# A minibinder against a plant alpha/beta hydrolase fold

The target was an alpha/beta hydrolase fold-3 domain-containing protein from Liliopsida: MSRVFLIGDSSGGNLVHLVAARVGQDGDGSWAPLRVAGGIPIHPGFVRVTRSRSELETKADSVFFTLDMLDKFLAMALPEGATKDHPFTCPMGRQAPPLSSVLLPPLLVAVAENDLIRDTNLEYCDALRAAGKEVEVLVNGGMSHSFYLNKYAVDMDPTTGERTRELIDAIRSFVSRH

The starting design was a 69-residue minibinder: KKPTAYYFDLSDLDAEDFSAIKRLIKRAKEEGNEVVVVFTSTKDSPELLAEAFGLTDDEVKVAKFDKRR

Modelled complex:
Amino acid sequence: MSRVFLIGDSSGGNLVHLVAARVGQDGDGSWAPLRVAGGIPIHPGFVRVTRSRSELETKADSVFFTLDMLDKFLAMALPEGATKDHPFTCPMGRQAPPLSSVLLPPLLVAVAENDLIRDTNLEYCDALRAAGKEVEVLVNGGMSHSFYLNKYAVDMDPTTGERTRELIDAIRSFVSRH
Amino acid sequence: KKPTAYYFDLSDLDAEDFSAIKRLIKRAKEEGNEVVVVFTSTKDSPELLAEAFGLTDDEVKVAKFDKRR
């Protein structure tokens, strides 16, 4: 049986949820013989109209990623006329189908501790657990949004290197178990 | 046997266009390998994600979407 893993960072993480949910909605027969064995949203770009605490409290001048940049990136992913409460950006929100009604594969969600979107990522994880979904959460301690993409920091800063290795190892372990 | 990893350039992807994703998965099925579908927001992330699956940069396929159908 062919196993499919969906993996994505930031708005790519939004796509992981969206595609996995669509496969579940369509049923196994629609996609056979393919099976989505797991999804790996890394720092998924989940937001809502109401700002989270991490969005308000993260220092804009010290981060690669600002609130204005976040708004611009997510506007590219949303249909015209949609708000950040749209199911694409807020799959745990009121405009989305209840997560309990959505068939999802096992998920490994990575959450960066110093990310603007940390709190909405954690809210997503909490909502998945409350809905009875199989979810593993990796918190990237001390790391910012998409930290592992800064190749200089990964090579030169031992902590960033260690967190990147932990991310890779968690993904490898998750794929081997599913 | 190594899984097949596909890289999506999000600049070419409409979030509502699932037919391109489905065509990519169907193509990978026709090749007879396990399929990894990668969604990315930057061109640098495919290499790191390929490492997690035990692949080199040369083994990652770059997917292009044909929106014309």

The site centred on a largely hydrophobic target strand, R3 to D9. On one side lay helical target residues including L15, V19 and W31, and on the other lay Y148, L149 and the C-terminal helix, with I168, I171 and V175.

None of these binders was made or assayed, so all structures and binding effects are predictions. Each step applied one or more swaps to the running best. Below, residues belong to the binder unless identified as the target's.

## The two flanks and the central strand

Step 1 made D12R/L48F in the starting design, which had no reliable placement from which to read contacts. Predicted affinity increased, and this became the running best. R12 lay against target A77, and F48 settled among target I42, Y148, L167, I168 and I171. An aromatic ring plausibly filled that hydrophobic patch better than leucine, though the two swaps were not separated.

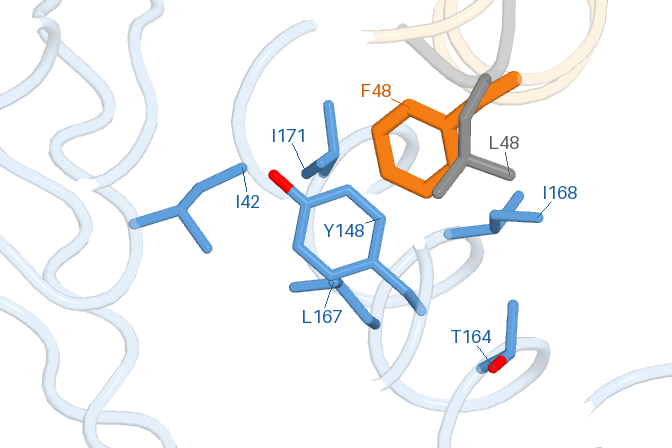
L48F is shown near target I42, Y148, L167, I168 and I171, with the old side chain gray, the new one orange and target residues blue. Only one of the repeated predictions is pictured each time, with dashes for its possible hydrogen bonds; a bond that most other predictions lack is treated as absent in the text.

Step 2 tried L13I/K43R/F53Y. L13 had rested on target L15, K43 had no consistent partner, and F53 had sat among target F5, I7, I171 and V175. Predicted binding was weaker, and the swaps were dropped. The binder's placement became uncertain, perhaps because a tyrosine hydroxyl suited those nonpolar surroundings poorly.

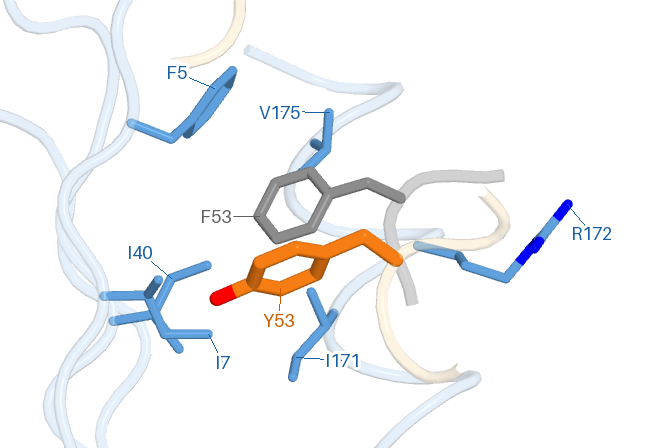
F53Y is laid onto the earlier pose, among target F5, I7, I171 and V175.

In step 3, K29H/V36D changed a lysine that lay against target S2 and a valine that grazed target F5. The pair was predicted to be harmless but brought no gain, so the running best stood. H29 hydrogen-bonded to target S2 and met target P33 and L34, while D36 brushed target R3. Gains and losses across the interface may have cancelled.

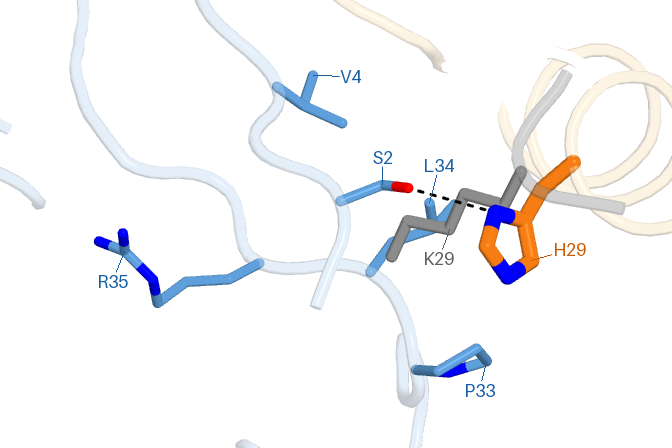
K29H is shown with target S2, P33 and L34.

Step 4 was V38L/A52Y, where V38 had lightly touched target I7 and A52 had leaned on target I171. Predicted affinity decreased sharply, and neither swap was kept. No dependable pose remained, possibly because tyrosine needed more room than the target helix allowed.

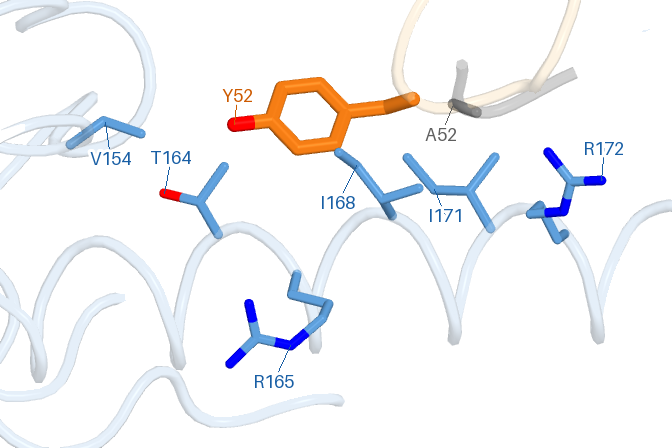
A52Y is overlaid on the earlier pose, near target I168, I171 and R172.

Step 5 made D44R, at a position in the second helix without a lasting target contact. It was predicted to impair binding and was discarded. R44 reached target L149 and the binder shifted, which suggested that the long, positive side chain disturbed the earlier fit.

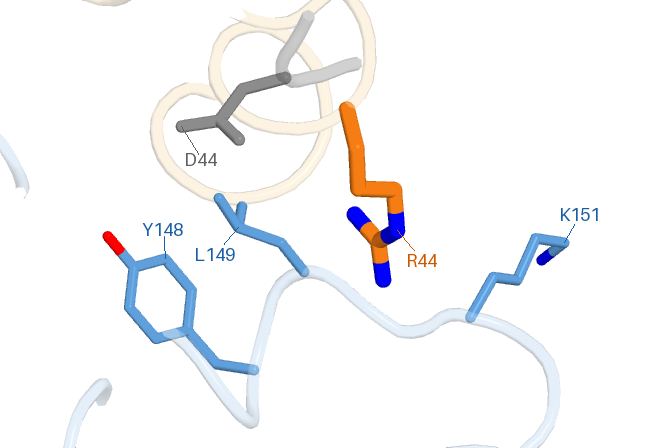
D44R is shown near target Y148, L149 and K151, with the old binder laid onto the new pose.

In step 6, V38E/T40S replaced residues in glancing contact with target I7 and G12, respectively. Predicted binding was much weaker, and the pair was set aside. The binder could no longer be placed reliably. A charge beside the hydrophobic strand was one likely cost, though losing threonine's methyl group may also have mattered.

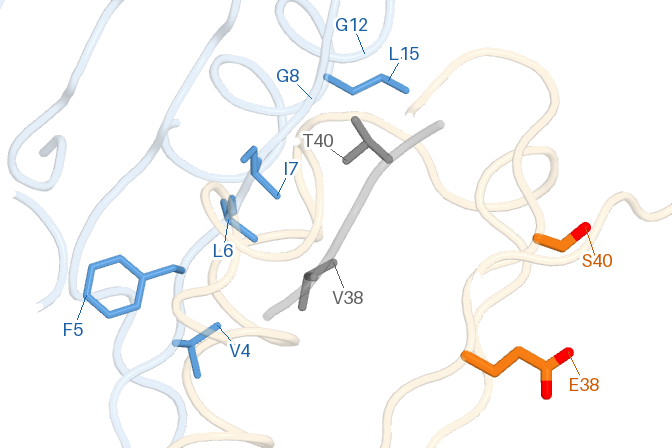
V38E/T40S is laid onto the earlier pose, along target F5, I7, G8 and G12.

Step 7, G54T, altered the loop glycine after the second helix, which had skimmed target R172. The swap was predicted to be harmful and was not kept. The pose became uncertain. Glycines at helix ends often adopt backbone angles that threonine tolerates poorly, which may have applied here.

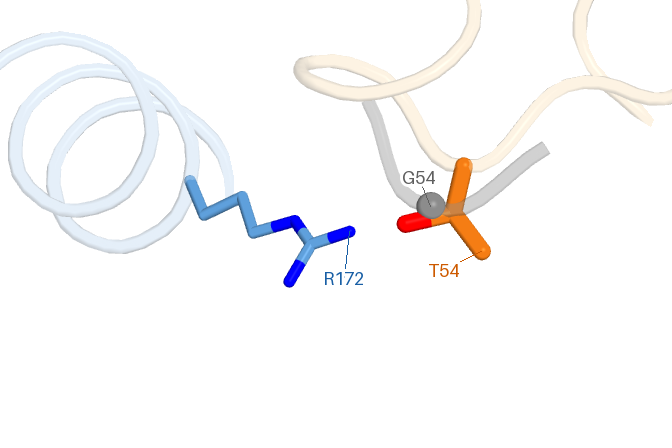
G54T is shown beside target R172.

Step 8 combined F39L/E51F. F39 had grazed target I7 and G8, while E51 had lain against target I168 and hydrogen-bonded through its backbone to target R172. The pair was predicted to weaken binding greatly and was dropped. With no trustworthy pose left, the contacts could not say which swap was responsible.

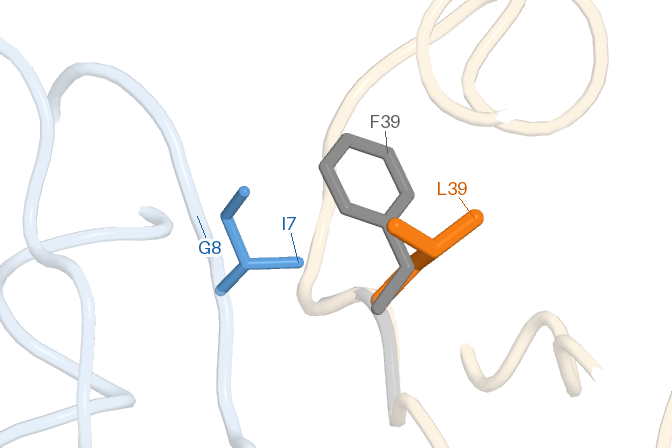
F39L is shown with target I7 and G8.

## The target's N-terminus and nearby loops

Step 9 made E34D, shortening a loop residue that had only brushed target R3. Predicted binding was stronger, and the variant became the running best. D34 lay against target R3, forming a salt bridge with it and a hydrogen bond to its backbone, and L13 gained contact with target L18. The shorter side chain probably held the same charge in a better position.

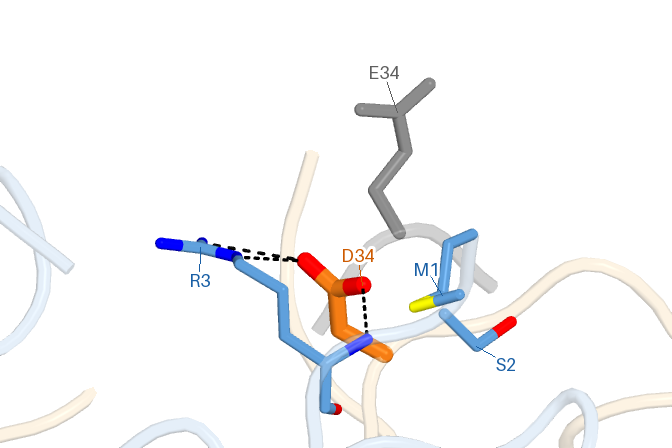
E34D is shown with target M1, S2 and R3.

Step 10 tried R12K/K29V. By then R12 lightly touched target L15, M76, A77 and L78, and K29 rested on target S2, P33 and L34. Predicted affinity decreased, so both old residues stayed. K12 found no regular partner and V29 retained only target S2, suggesting that reach mattered at one or both positions.

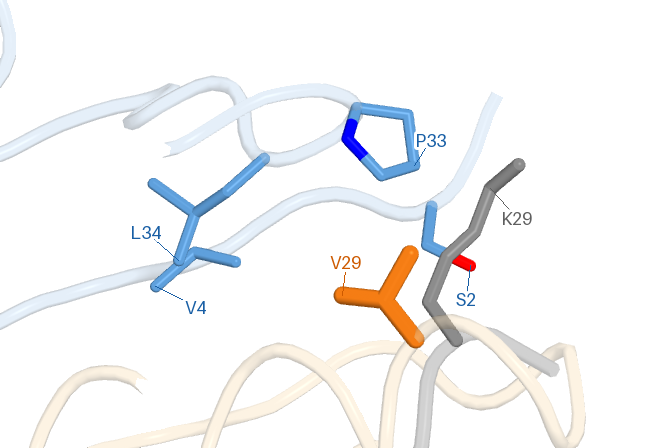
K29V is shown with target S2, V4, P33 and L34.

## The binder's second strand and second helix

In step 11, V38M/S45A changed a valine that sat against target I7 and a serine at the edge of target L149. A large increase in predicted affinity made this the running best. M38 still met target I7, and A45 fitted against target L149. New hydrogen bonds joined T40 to target D9 and the A52 backbone to target R172. Alanine likely suited the leucine better than polar serine did, and flexible methionine may have eased the fit, but neither was tried alone.

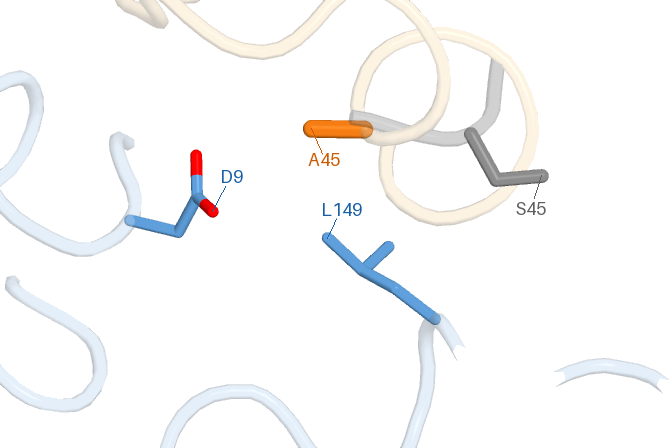
S45A is shown with target D9 and L149.

Step 12 was F39R/F53L. F39 now contacted target L6, G12, L15, V16 and V19 and paired its backbone with target I7, while F53 occupied the pocket of target F5, I7, I171 and V175. The swaps were predicted to impair binding severely and were rejected. The binder shifted, R39 merely grazed target G12 and L15, and L53 kept only target I7 and I171. Losing aromatic packing on both faces of the strand was the probable cause.

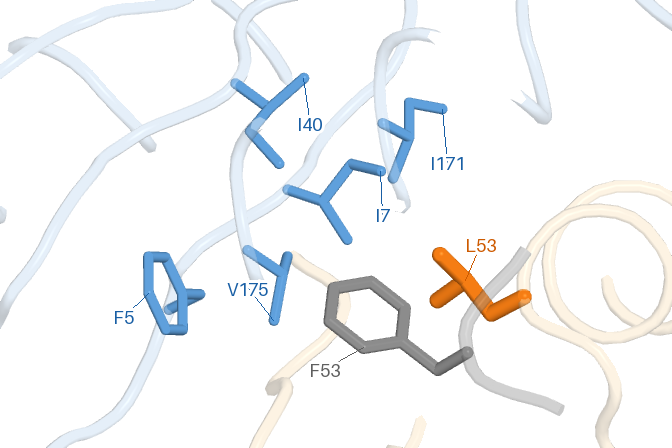
F53L is shown among target F5, I7, I171 and V175.

Step 13 applied T40S/A52Y. T40 had hydrogen-bonded to target D9, and A52 had engaged target I171 and R172. Predicted binding was far weaker, leaving the running best in place. S40 lost its hydrogen bond. Y52 made extensive contact with target I168, I171 and R172, but V36 and F53 came off target F5, and E51 left target I168. The ring may have wedged the surfaces apart, although T40S could share the blame.

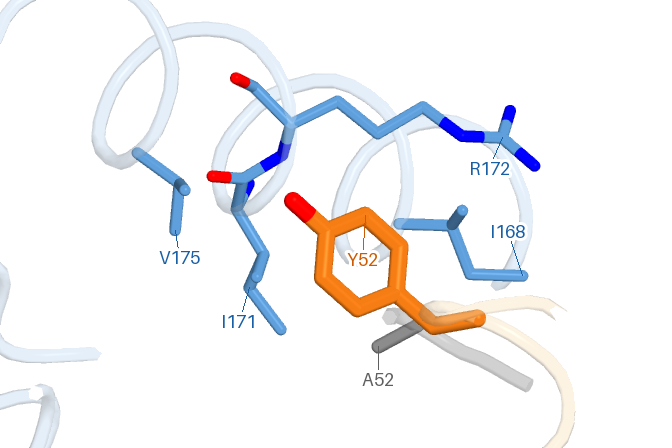
A52Y is shown against target I168, I171, R172 and V175.

Step 14 isolated F53L, removing the ring that lay among target F5, I7, I171 and V175. This was predicted to weaken binding, and phenylalanine stayed. L53 only just reached target I171 and V175. Leucine seemed too small to span the gap between strand and helix, and contacts gained by L10 and K29 did not compensate.

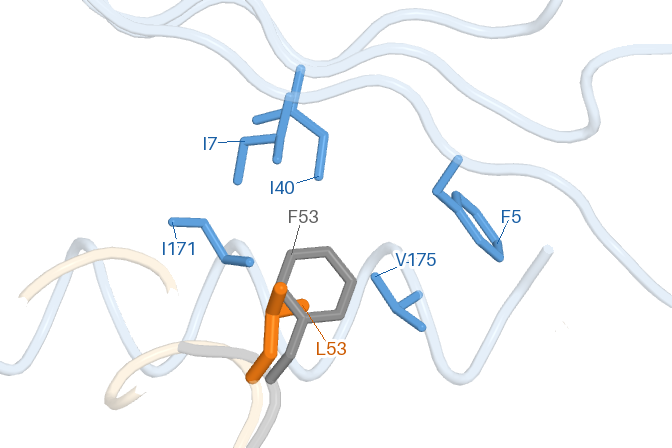
F53L is shown with target F5, I7, I40, I171 and V175.

## The binder's first helix and both faces of the strand

Step 15 made F18M in the first helix, where the ring had covered target L18, V19 and R22. Predicted affinity decreased, and the swap was dropped. M18 traded target L18 for target W31, while V36 lost target F5 and A52 lost its hydrogen bond to target R172. A rigid ring may have seated the binder better than a flexible chain.

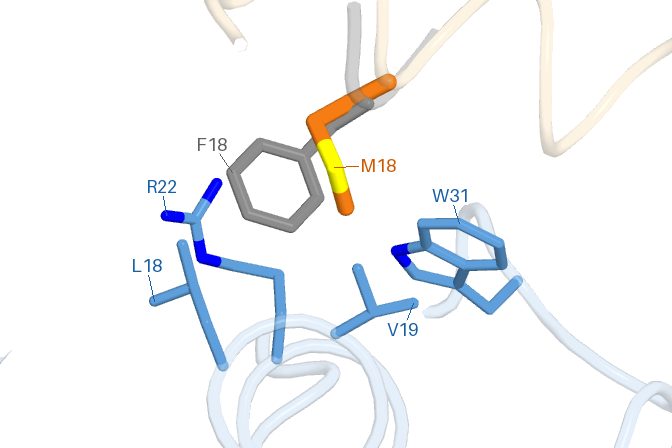
F18M is shown with target L18, V19, R22 and W31.

Step 16 introduced V37L/S41P/L49F. V37 had paired with the backbone of target F5 and I7 and touched target L6, S41 had brushed target S11, and L49 had rested on target I7. The trio was predicted to improve binding and became the running best. L37 kept its contacts and added target V4, P41 met target S10 and F73, and F49 extended over target G8 and D9. K22 also formed a salt bridge with target D26. Fuller packing probably helped, though no single swap could be credited.

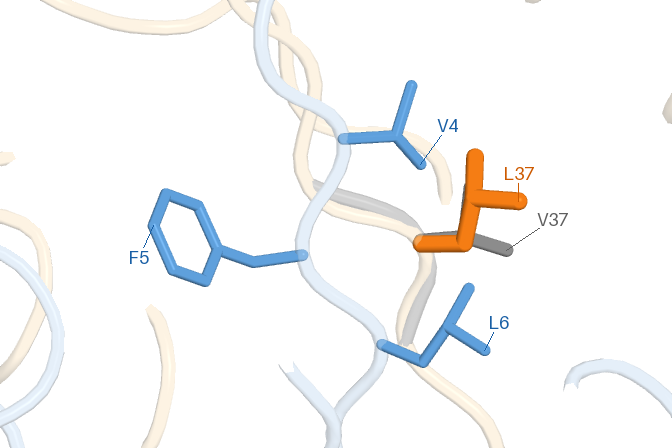
V37L is shown along target V4, F5 and L6.

Step 17 tried I25A/P41S/F53L. I25 had contacted target V4 and L34, P41 target S10 and F73, and F53 its usual pocket. Predicted binding was essentially unchanged, and the running best was retained. S41 and L53 made only light contacts, while A25 and K26 met target W31, and K22 and K26 hydrogen-bonded to the backbone of target S30. These gains may have offset F53L, which alone had been predicted to be harmful.

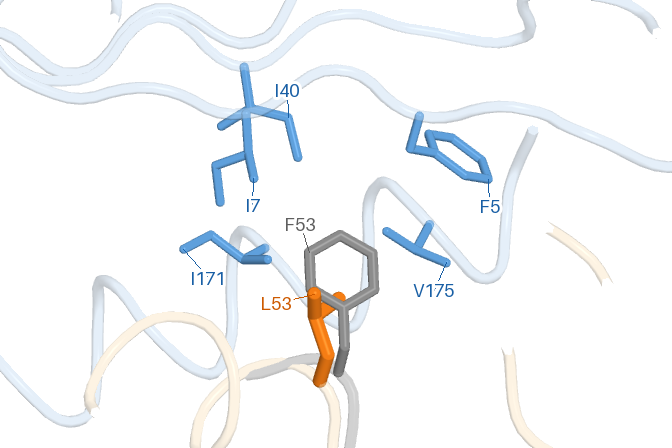
F53L is shown beside target F5, I7, I171 and V175.

In step 18, I21W/A52N replaced an isoleucine that grazed target V19 and the alanine next to target I171 and R172. Predicted affinity decreased steeply, and the pair was discarded. W21 reached target V19 and W31, while N52 kept its backbone hydrogen bond but moved from target I171 to I168. The K22 salt bridge was lost, as was the contact of T42 with target L149. Bulk at either position, or polarity at 52, could have upset the fit.

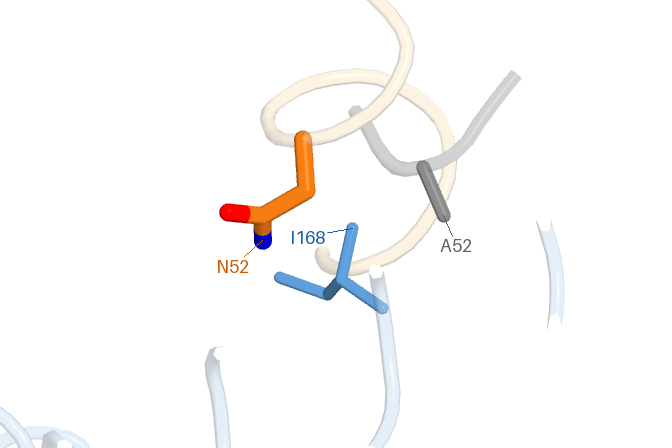
A52N is shown near target I168, with the old binder laid onto the new pose.

## The whole interface

The best design came from step 16 and carried D12R/E34D/V37L/V38M/S41P/S45A/L48F/L49F: KKPTAYYFDLSRLDAEDFSAIKRLIKRAKEEGNDVVLMFTPTKDAPEFFAEAFGLTDDEVKVAKFDKRR

Its predicted binding was far stronger than that of the start, and its interface was modelled with confidence.

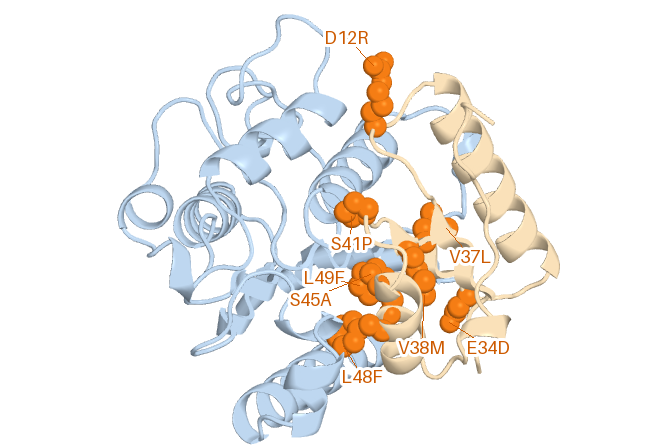
The final complex is shown with the target pale blue, the binder pale orange and side chains that differ from the start as orange spheres.

The predictions favored a binder that paired its backbone with the target strand through positions 35, 37 and 39, then covered both faces with hydrophobic side chains. On one face, L37 met target V4 and L6, and aromatic F18 and F39 lay around target V19. On the other, M38 and F49 covered target I7, while F48 and F53 reached the C-terminal helix. Single swaps supported phenylalanine at 18 and 53, whereas evidence for the other rings came from combinations.

At the edges, the favored design had a short acid at 34 for target R3, threonine at 40 for target D9, proline at 41 against target F73, and alanines at 45 and 52 where the helices came close. The predictions argued against arginine at 44 and threonine in place of G54. Less certainly, since these swaps never came alone, they also disfavored a charge at 38 or 39, serine at 40, and a larger or polar side chain at 52.